# Side-chain preferences of a minibinder against cyclopentanol dehydrogenase

The starting design was a 65-residue minibinder whose three helices lay against a bacterial cyclopentanol dehydrogenase.

Target sequence: MKQTILLTGASSGIGQKIAVKLSERYNIILSGRNNDKLSKVKSLLHPDCISHLLELDLRNVEILEDTIKKFLIEQKLVVQKFVHCAGFMKMIPLKLTSIDLLKETFNTNVFSASIIVKLLINKKCNQSALDNVVFISSNISNRGAKAMSAYGASKSAIDGLMMNFAVELAPKVRVNSVLPGAVMTEMTKEIFGNKEVEVRMNQQYPLGIGEGEDIAQAVLFLLSEDSRWITGHQLTVDGGRSVNISS

Starting design: GEEEFKEILKEYLELLADATDDEFFDFLSDFLLAAAIGPEDEKQAELQARIMRKLIEHWAEKQKQ

The predicted pose of the binder on its target:
């Protein structure tokens, strides 16, 4: 019987690639804000994958525990692995950053993750079955970036949760983060209408701009027995971008 | 709407006014990372893409000078 992964942000550009790759080995609960987009992702999964759709707005942190608990009970599901790929992001200069933006960002990226992990270690609703958590963070978690204060702070915070959960939930649960750099998405196709921009962007990355599959492979590795001695780790997967000192 | 777009674009242009090419492409790289996660809010995604296209146009015009 295949293990089941809960994947948040499953309809995002990276989340879709993670879902497709993980569907080769796992059953998946695809979670996101839009059921139509989740249904499209479901159609791309490996034919042997048993999948379920869970429409959630992670900004609504007050209802998450009850909503997910009811879903697991009604569907008779037990979750062994959690991948948190959901991310609220609004890139905006500090002068225009509101308290509401900060709240939405932290509710979606940080507080929801804590609530879900707490739920999944529970004996009554999940049979204490959780054994592995991967957070999708960012390669800006440990550095600054302009117009990224809410988002960047939230990714640092998710990595803080990661390290503390790794210690507290050991040895039963391993907890790690993937810190991606830029990858190709539908949006990047729209922006790369300028060949010089494409060349310059790739030059920022020693291995060039990545693809969603590059992130998905790292997630698969951290979920697998091949990484059994890895917990509490920030795994940077960015083609060398964060160690490429510019200017 | 349009007023929000103009206000945000103005602040970005001020933020990046003295950016070197390397700094501009670092900034654009960070935007692309964020965009890979964020398209679930279509209105925000469209606003962000529109801003980025204008910033790229502005950078390109500066290269001609």
């Amino acid at each position: 019987m295949k293990q089941t992964i809960l994947l948040t942000g499953a309809s995002s550009g990276i989340g879709q690639k993670i879902a497709v790759k993980l569907s080769e080995r796992y059953n998946i609960i695809l979670s996101g804000r839009n059921n139509d987009k989740l249904s499209k992702v479901k159609s791309l999964l490996h034919p042997d994958c048993i999948s379920h759709l869970l429409e959630l707005d992670l900004r609504n942190v007050e209802i998450l525990e009850d909503t997910i608990k009811k879903f697991l009970i009604e569907q008779k599901l037990v979750v062994q692995k959690f991948v948190h790929c959901a991310g609220f992001m609004k890139m905006i200069p500090l002068k225009l950053t509101s308290i509401d933006l900060l709240k939405e960002t932290f509710n979606t990226n940080v507080f929801s993750a804590s609530i879900i992990v707490k739920l999944l270690i529970n004996k009554k609703c999940n049979q204490s079955a959780l054994d592995n958590v991967v957070f999708i963070s960012s390669n800006i978690s440990n550095r600054g970036a302009k117009a990224m204060s809410a988002y960047g702070a939230s990714k640092s915070a998710i990595d803080g949760l990661m390290m503390n959960f790794a210690v507290e939930l050991a040895p039963k649960v391993r907890v790690n983060s993937v810190l991606p750099g830029a990858v190709m998405t539908e949006m990047t196709k729209e922006i790369f209408g300028n060949k010089e921009v494409e060349v310059r962007m790739n030059q920022q990355y020693p291995l060039g701009i990545g693809e969603g599959e590059d992130i998905a492979q790292a997630v698969l590795f951290l979920l697998s027995e091949d990484s059994r001695w890895i917990t509490g780790h920030q795994l940077t997967v960015d083609g060398g971008r964060s160690v490429n000192i510019s200017s | 709407g349009e007023e929000e777009f103009k206000e945000i674009l103005k602040e970005y242009l001020e933020l990046l006014a003295d950016a070197t090419d390397d700094e501009f492409f670092d900034f654009l790289s960070d935007f692309l990372l964020a965009a890979a996660i964020g398209p679930e809010d279509e209105k925000q995604a469209e606003l962000q893409a529109r801003i980025m296209r204008k910033l790229i146009e502005h950078w390109a015009e500066k290269q001609k000078q």

Helix 2 formed the centre of the interface, touching target residues that included P180, F192 and M201. Helix 1 covered the target segment from K90 to L96, while helix 3 reached target K37, M91 and V197. All structures and changes in binding described here came from computation, not experiment. Each variant was built on, and compared with, the best design so far, termed the reference.

## The flanking helices and the central helix

M52R left predicted binding essentially unchanged and was not retained. In helix 3, methionine had only grazed target I191, whereas arginine packed against it, without evident benefit.

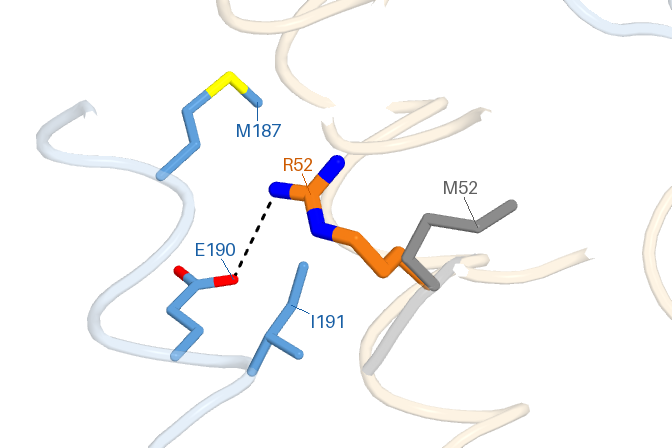
M52R near target M187, E190 and I191, with the old side chain gray, the new one orange and target residues blue. These views use one predicted model apiece and draw its polar contacts as dashes; the discussion ignores those that don't recur across predictions.

L15Y/F25I underperformed in silico and was set aside. Tyrosine extended the contact of position 15 from target K146 to P93 and A147, and isoleucine kept the phenylalanine's target partners, V197, R200, M201 and Q204. A salt bridge between binder E14 and target K95 disappeared, which may have contributed, but neither mutation could be blamed individually.

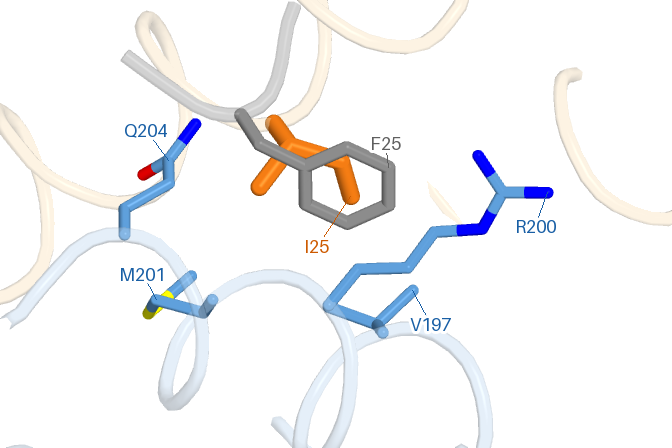
F25I beside target V197, R200, M201 and Q204.

L33Q was predicted to bind more tightly and became the reference. Leucine had rested on target P180 and G181. Glutamine preserved that packing and added hydrogen bonds to target S138 and Y151. Its amide probably suited the site because it could pair with hydroxyl groups for which leucine offered no partner.

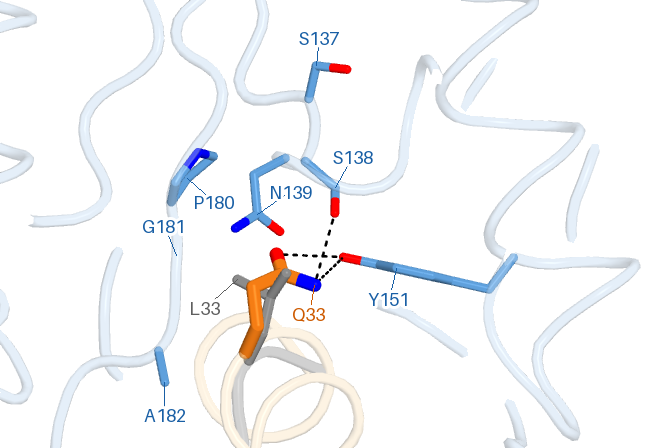
L33Q among target S138, Y151, P180 and G181.

D30F/W59R was predicted to be damaging and was dropped. Phenylalanine stayed against target I140 and A145 but gave up the aspartate's salt bridge to R143 and its contact with M148. In helix 3, tryptophan had covered target E196 and V197, while arginine found no lasting partner. Either loss could have mattered.

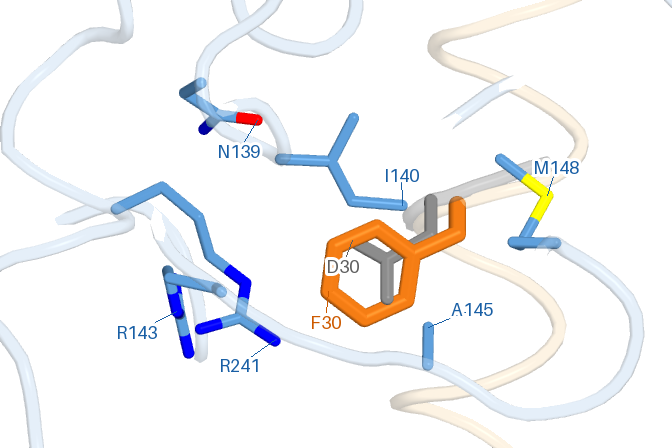
D30F near target I140, R143, A145 and M148.

For Q33F/A36M, weaker binding was predicted, so the reference stood. Both larger side chains touched more of the target, phenylalanine reaching A182 and methionine reaching A182 and V183. However, position 33 lost its hydrogen bonds to target S138 and Y151, and position 36 its backbone bonds to target G13 and I14. Extra packing apparently did not compensate for these polar interactions.

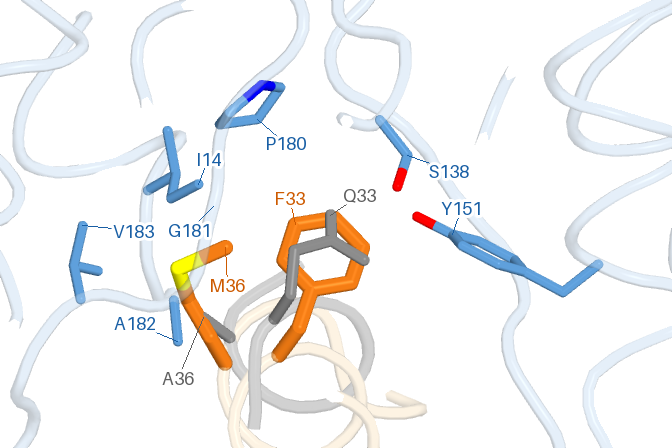
Q33F/A36M with target I14, S138, Y151, A182 and V183.

D30N/L32M outperformed the reference in silico, and both mutations were carried forward. Leucine had touched target T188 and F192; the longer, more flexible methionine also reached A182, V183, M184, M201 and I209. Asparagine remained against target A145 and M148 without the salt bridge to R143. Better filling of the largely hydrophobic pocket around position 32 was a plausible explanation, although neither mutation was tested alone.

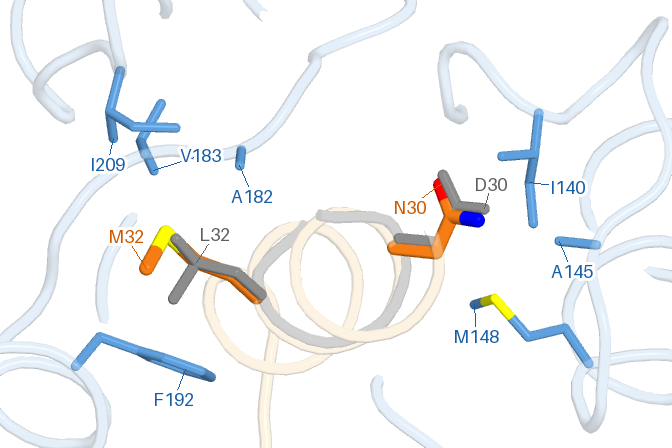
D30N/L32M among target A145, M148, A182, F192 and I209.

## Helix 1 and the loop following helix 2

I8Q/G38V was predicted to bind more weakly and was not kept. Glutamine occupied the isoleucine's place against target I92 and L96, setting a polar amide on a nonpolar patch. In the loop, glycine had lightly brushed target S12, whereas valine met target M89, and binder E40 lost its packing against target R33. The polar substitution or the loss of glycine's backbone freedom may have been responsible.

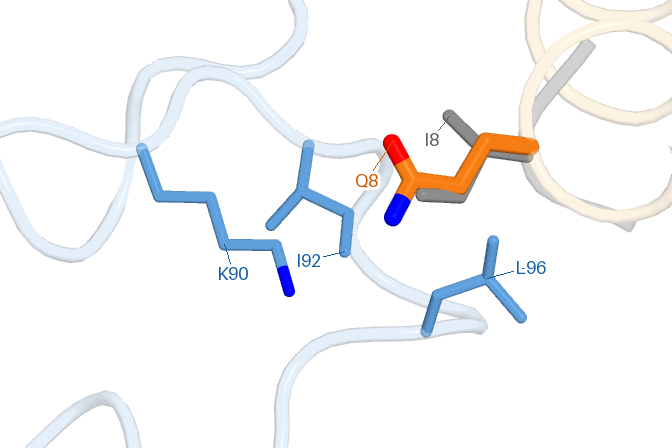
I8Q beside target K90, I92 and L96.

L15F/P39F underperformed in silico, leaving the reference in place. At position 15, phenylalanine merely reproduced the leucine's contacts with target P93 and K146. At position 39, it retained target M187 and exchanged F88 for M89. Removing proline may have loosened the loop, but the contacts gave no clear explanation.

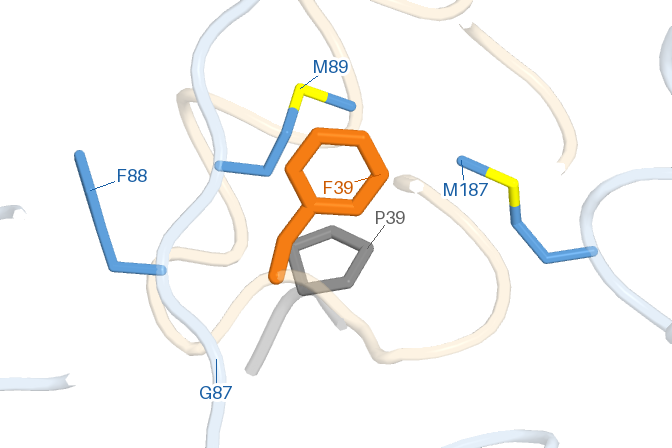
P39F near target F88, M89 and M187.

Y12L/F25I was predicted to be advantageous and became the reference. Leucine retained target P93 but lacked the tyrosine's contact with A147 and hydrogen bond to the M91 backbone. Isoleucine added target Q204 to the V197, R200 and M201 contacts of phenylalanine, and binder S29 settled against target M201 and Y205. Because F25I had also appeared in an unfavorable pair, the outcome seemed to depend on its companion mutation or on the changed reference.

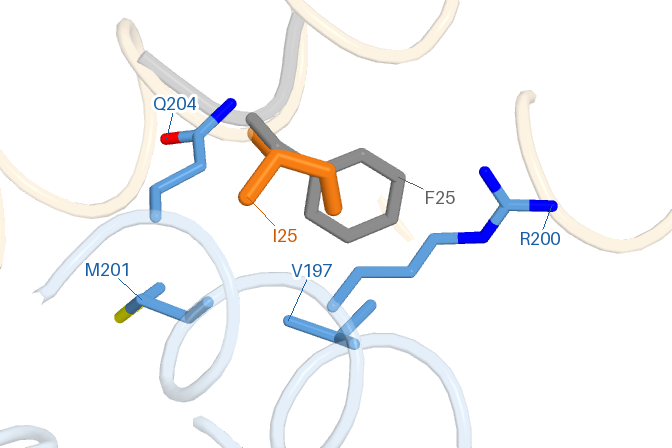
F25I with target V197, R200, M201 and Q204.

## Around target M91 and Y205

With L16K/F27I, predicted binding weakened, and the pair was discarded. Position 16 was marginal to the interface as either leucine or lysine. Binder F27 had packed against target M91, which the shorter isoleucine scarcely reached. Aromatic rings pair well with methionine, so this loss offered a possible cause.

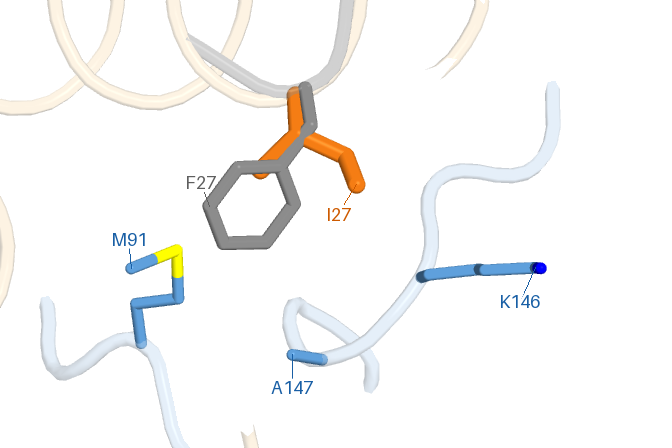
F27I beside target M91, K146 and A147.

I25M/S29M was predicted to be tolerated, but brought no clear gain and was not adopted. Methionine at position 29 added target Q204 and R241 to the serine's contacts with M201 and Y205, while methionine at position 25 lost target Q204. The changes may have offset each other, or each may have mattered little.

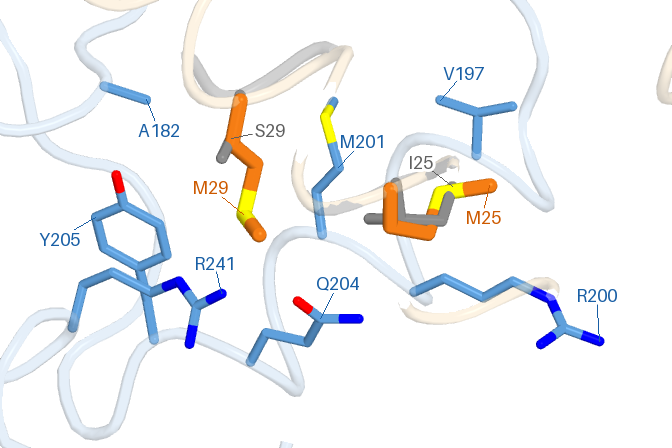
I25M/S29M among target V197, M201, Q204, Y205 and R241.

Q48I was predicted to bind more weakly, so glutamine stayed. From helix 3, it had packed against target K90 and M91 and hydrogen-bonded to the M91 backbone. Isoleucine made only glancing contact with target M89 and M187. This single mutation suggested that the exposed target backbone favored a long, polar partner over a short, branched hydrocarbon.

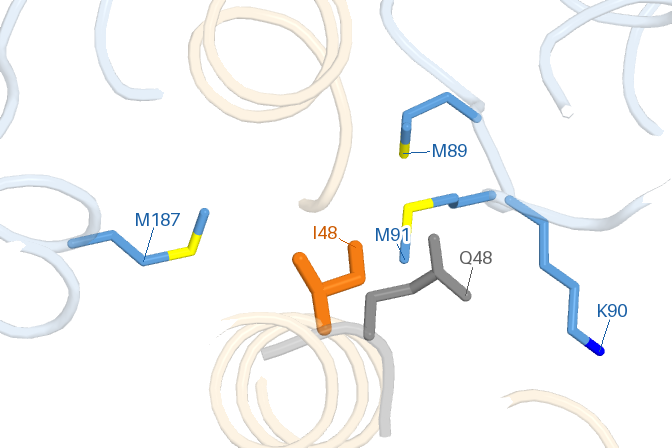
Q48I near target M89, K90, M91 and M187.

## The central pockets and the charged rim

E11K/A34Y was predicted to be severely damaging and was rejected. Lysine removed the glutamate's salt bridge to target K95 and introduced a like charge nearby. Alanine had fitted against target M89 and Y151, but tyrosine retained only M89, and neighbouring binder Q33 lost its hydrogen bond to target Y151. Charge reversal at the rim and crowding at the centre may both have contributed.

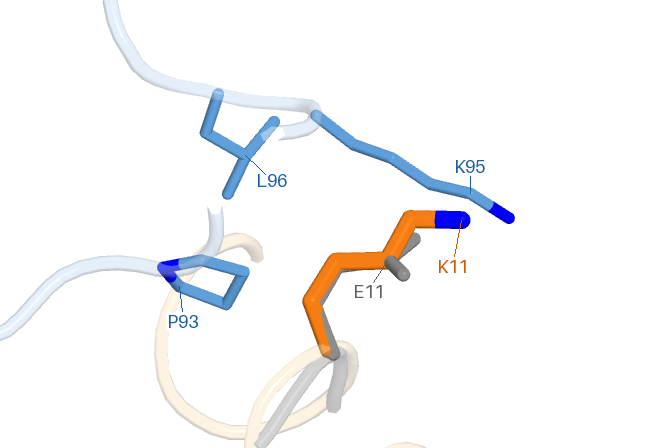
E11K beside target P93, K95 and L96.

M32N/Q44N underperformed in silico and was not carried forward. Asparagine at position 32 hydrogen-bonded to target T188 and the V183 backbone but surrendered the methionine's contacts with M184, M201 and I209. At position 44, asparagine kept target K90 and added F88 and a bond to the M89 backbone. These gains apparently could not balance the reduced hydrophobic packing and the loss of the bond between binder Q33 and target Y151.

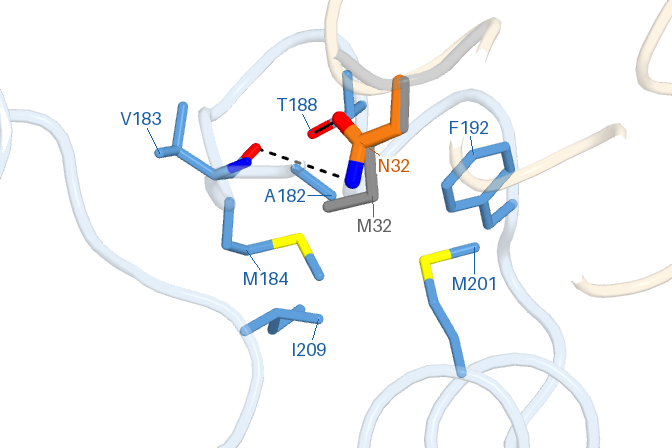
M32N among target V183, M184, T188, M201 and I209.

L28M/A36M was predicted to bind about as tightly as the reference, which was retained. Methionine at position 28 matched the leucine's contacts with target F192 and V197. At position 36, it packed against target I14 and P180 while preserving the alanine's backbone bond to I14. This tolerance hinted that Q33F had been the costlier part of Q33F/A36M, although the references differed.

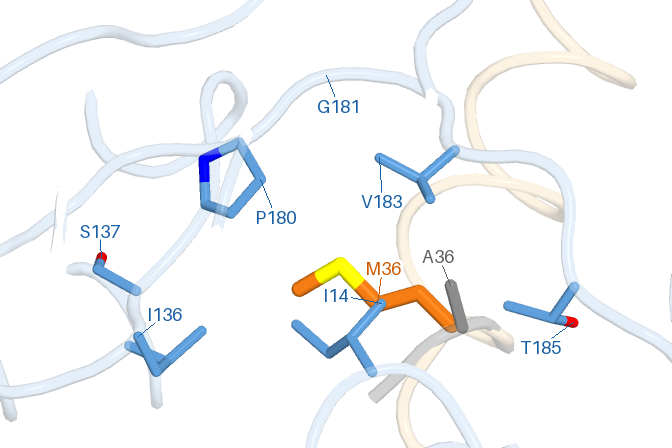
A36M near target I14, P180 and V183.

Weaker binding was predicted for E4W/E42M, and neither mutation was kept. The glutamates at positions 4 and 42 had formed salt bridges with target K90 and K37, respectively. Tryptophan lay against target L96 instead, and methionine hardly reached K37. Nonpolar side chains appeared to be poor substitutes for charge pairing at the rim.

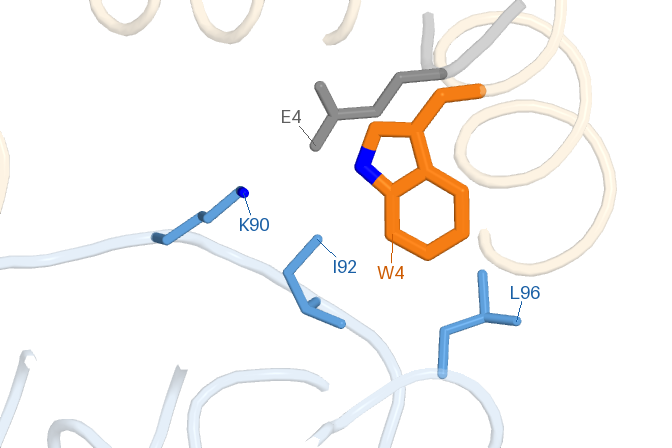
E4W beside target K90, I92 and L96.

## The interface as a whole

The best design carried Y12L/F25I/D30N/L32M/L33Q. It was predicted to bind far more tightly than the starting design, and its interface was modelled with confidence.

Final design: GEEEFKEILKELLELLADATDDEFIDFLSNFMQAAAIGPEDEKQAELQARIMRKLIEHWAEKQKQ

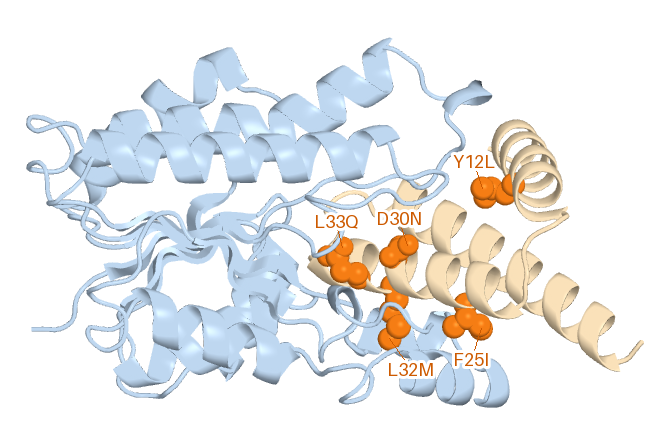
The final complex, with the target pale blue, the binder pale orange and side chains that differ from the start as orange spheres.

The predictions favored a central helix that placed hydrophobic and polar side chains side by side. The clearest evidence supported glutamine at position 33, hydrogen-bonded to target S138 and Y151. Paired mutations pointed to methionine at position 32 for the pocket lined by target M184, F192 and I209, a small residue at 34, and an aromatic ring at 27 against target M91. Binder L12, I25 and N30 belonged to favorable pairs, though their separate contributions remained unresolved, and positions 25, 28, 29, 36 and 52 accepted alternatives without clear gain.

Around this centre, the predictions favored binder Q48 for the target M91 backbone, a hydrophobic residue at position 8, and glutamates at 4, 11 and 42 facing target lysines. They argued against trading these polar anchors for bulk, reversing a rim charge, making position 32 short and polar, or, more tentatively, replacing the loop's glycine or proline.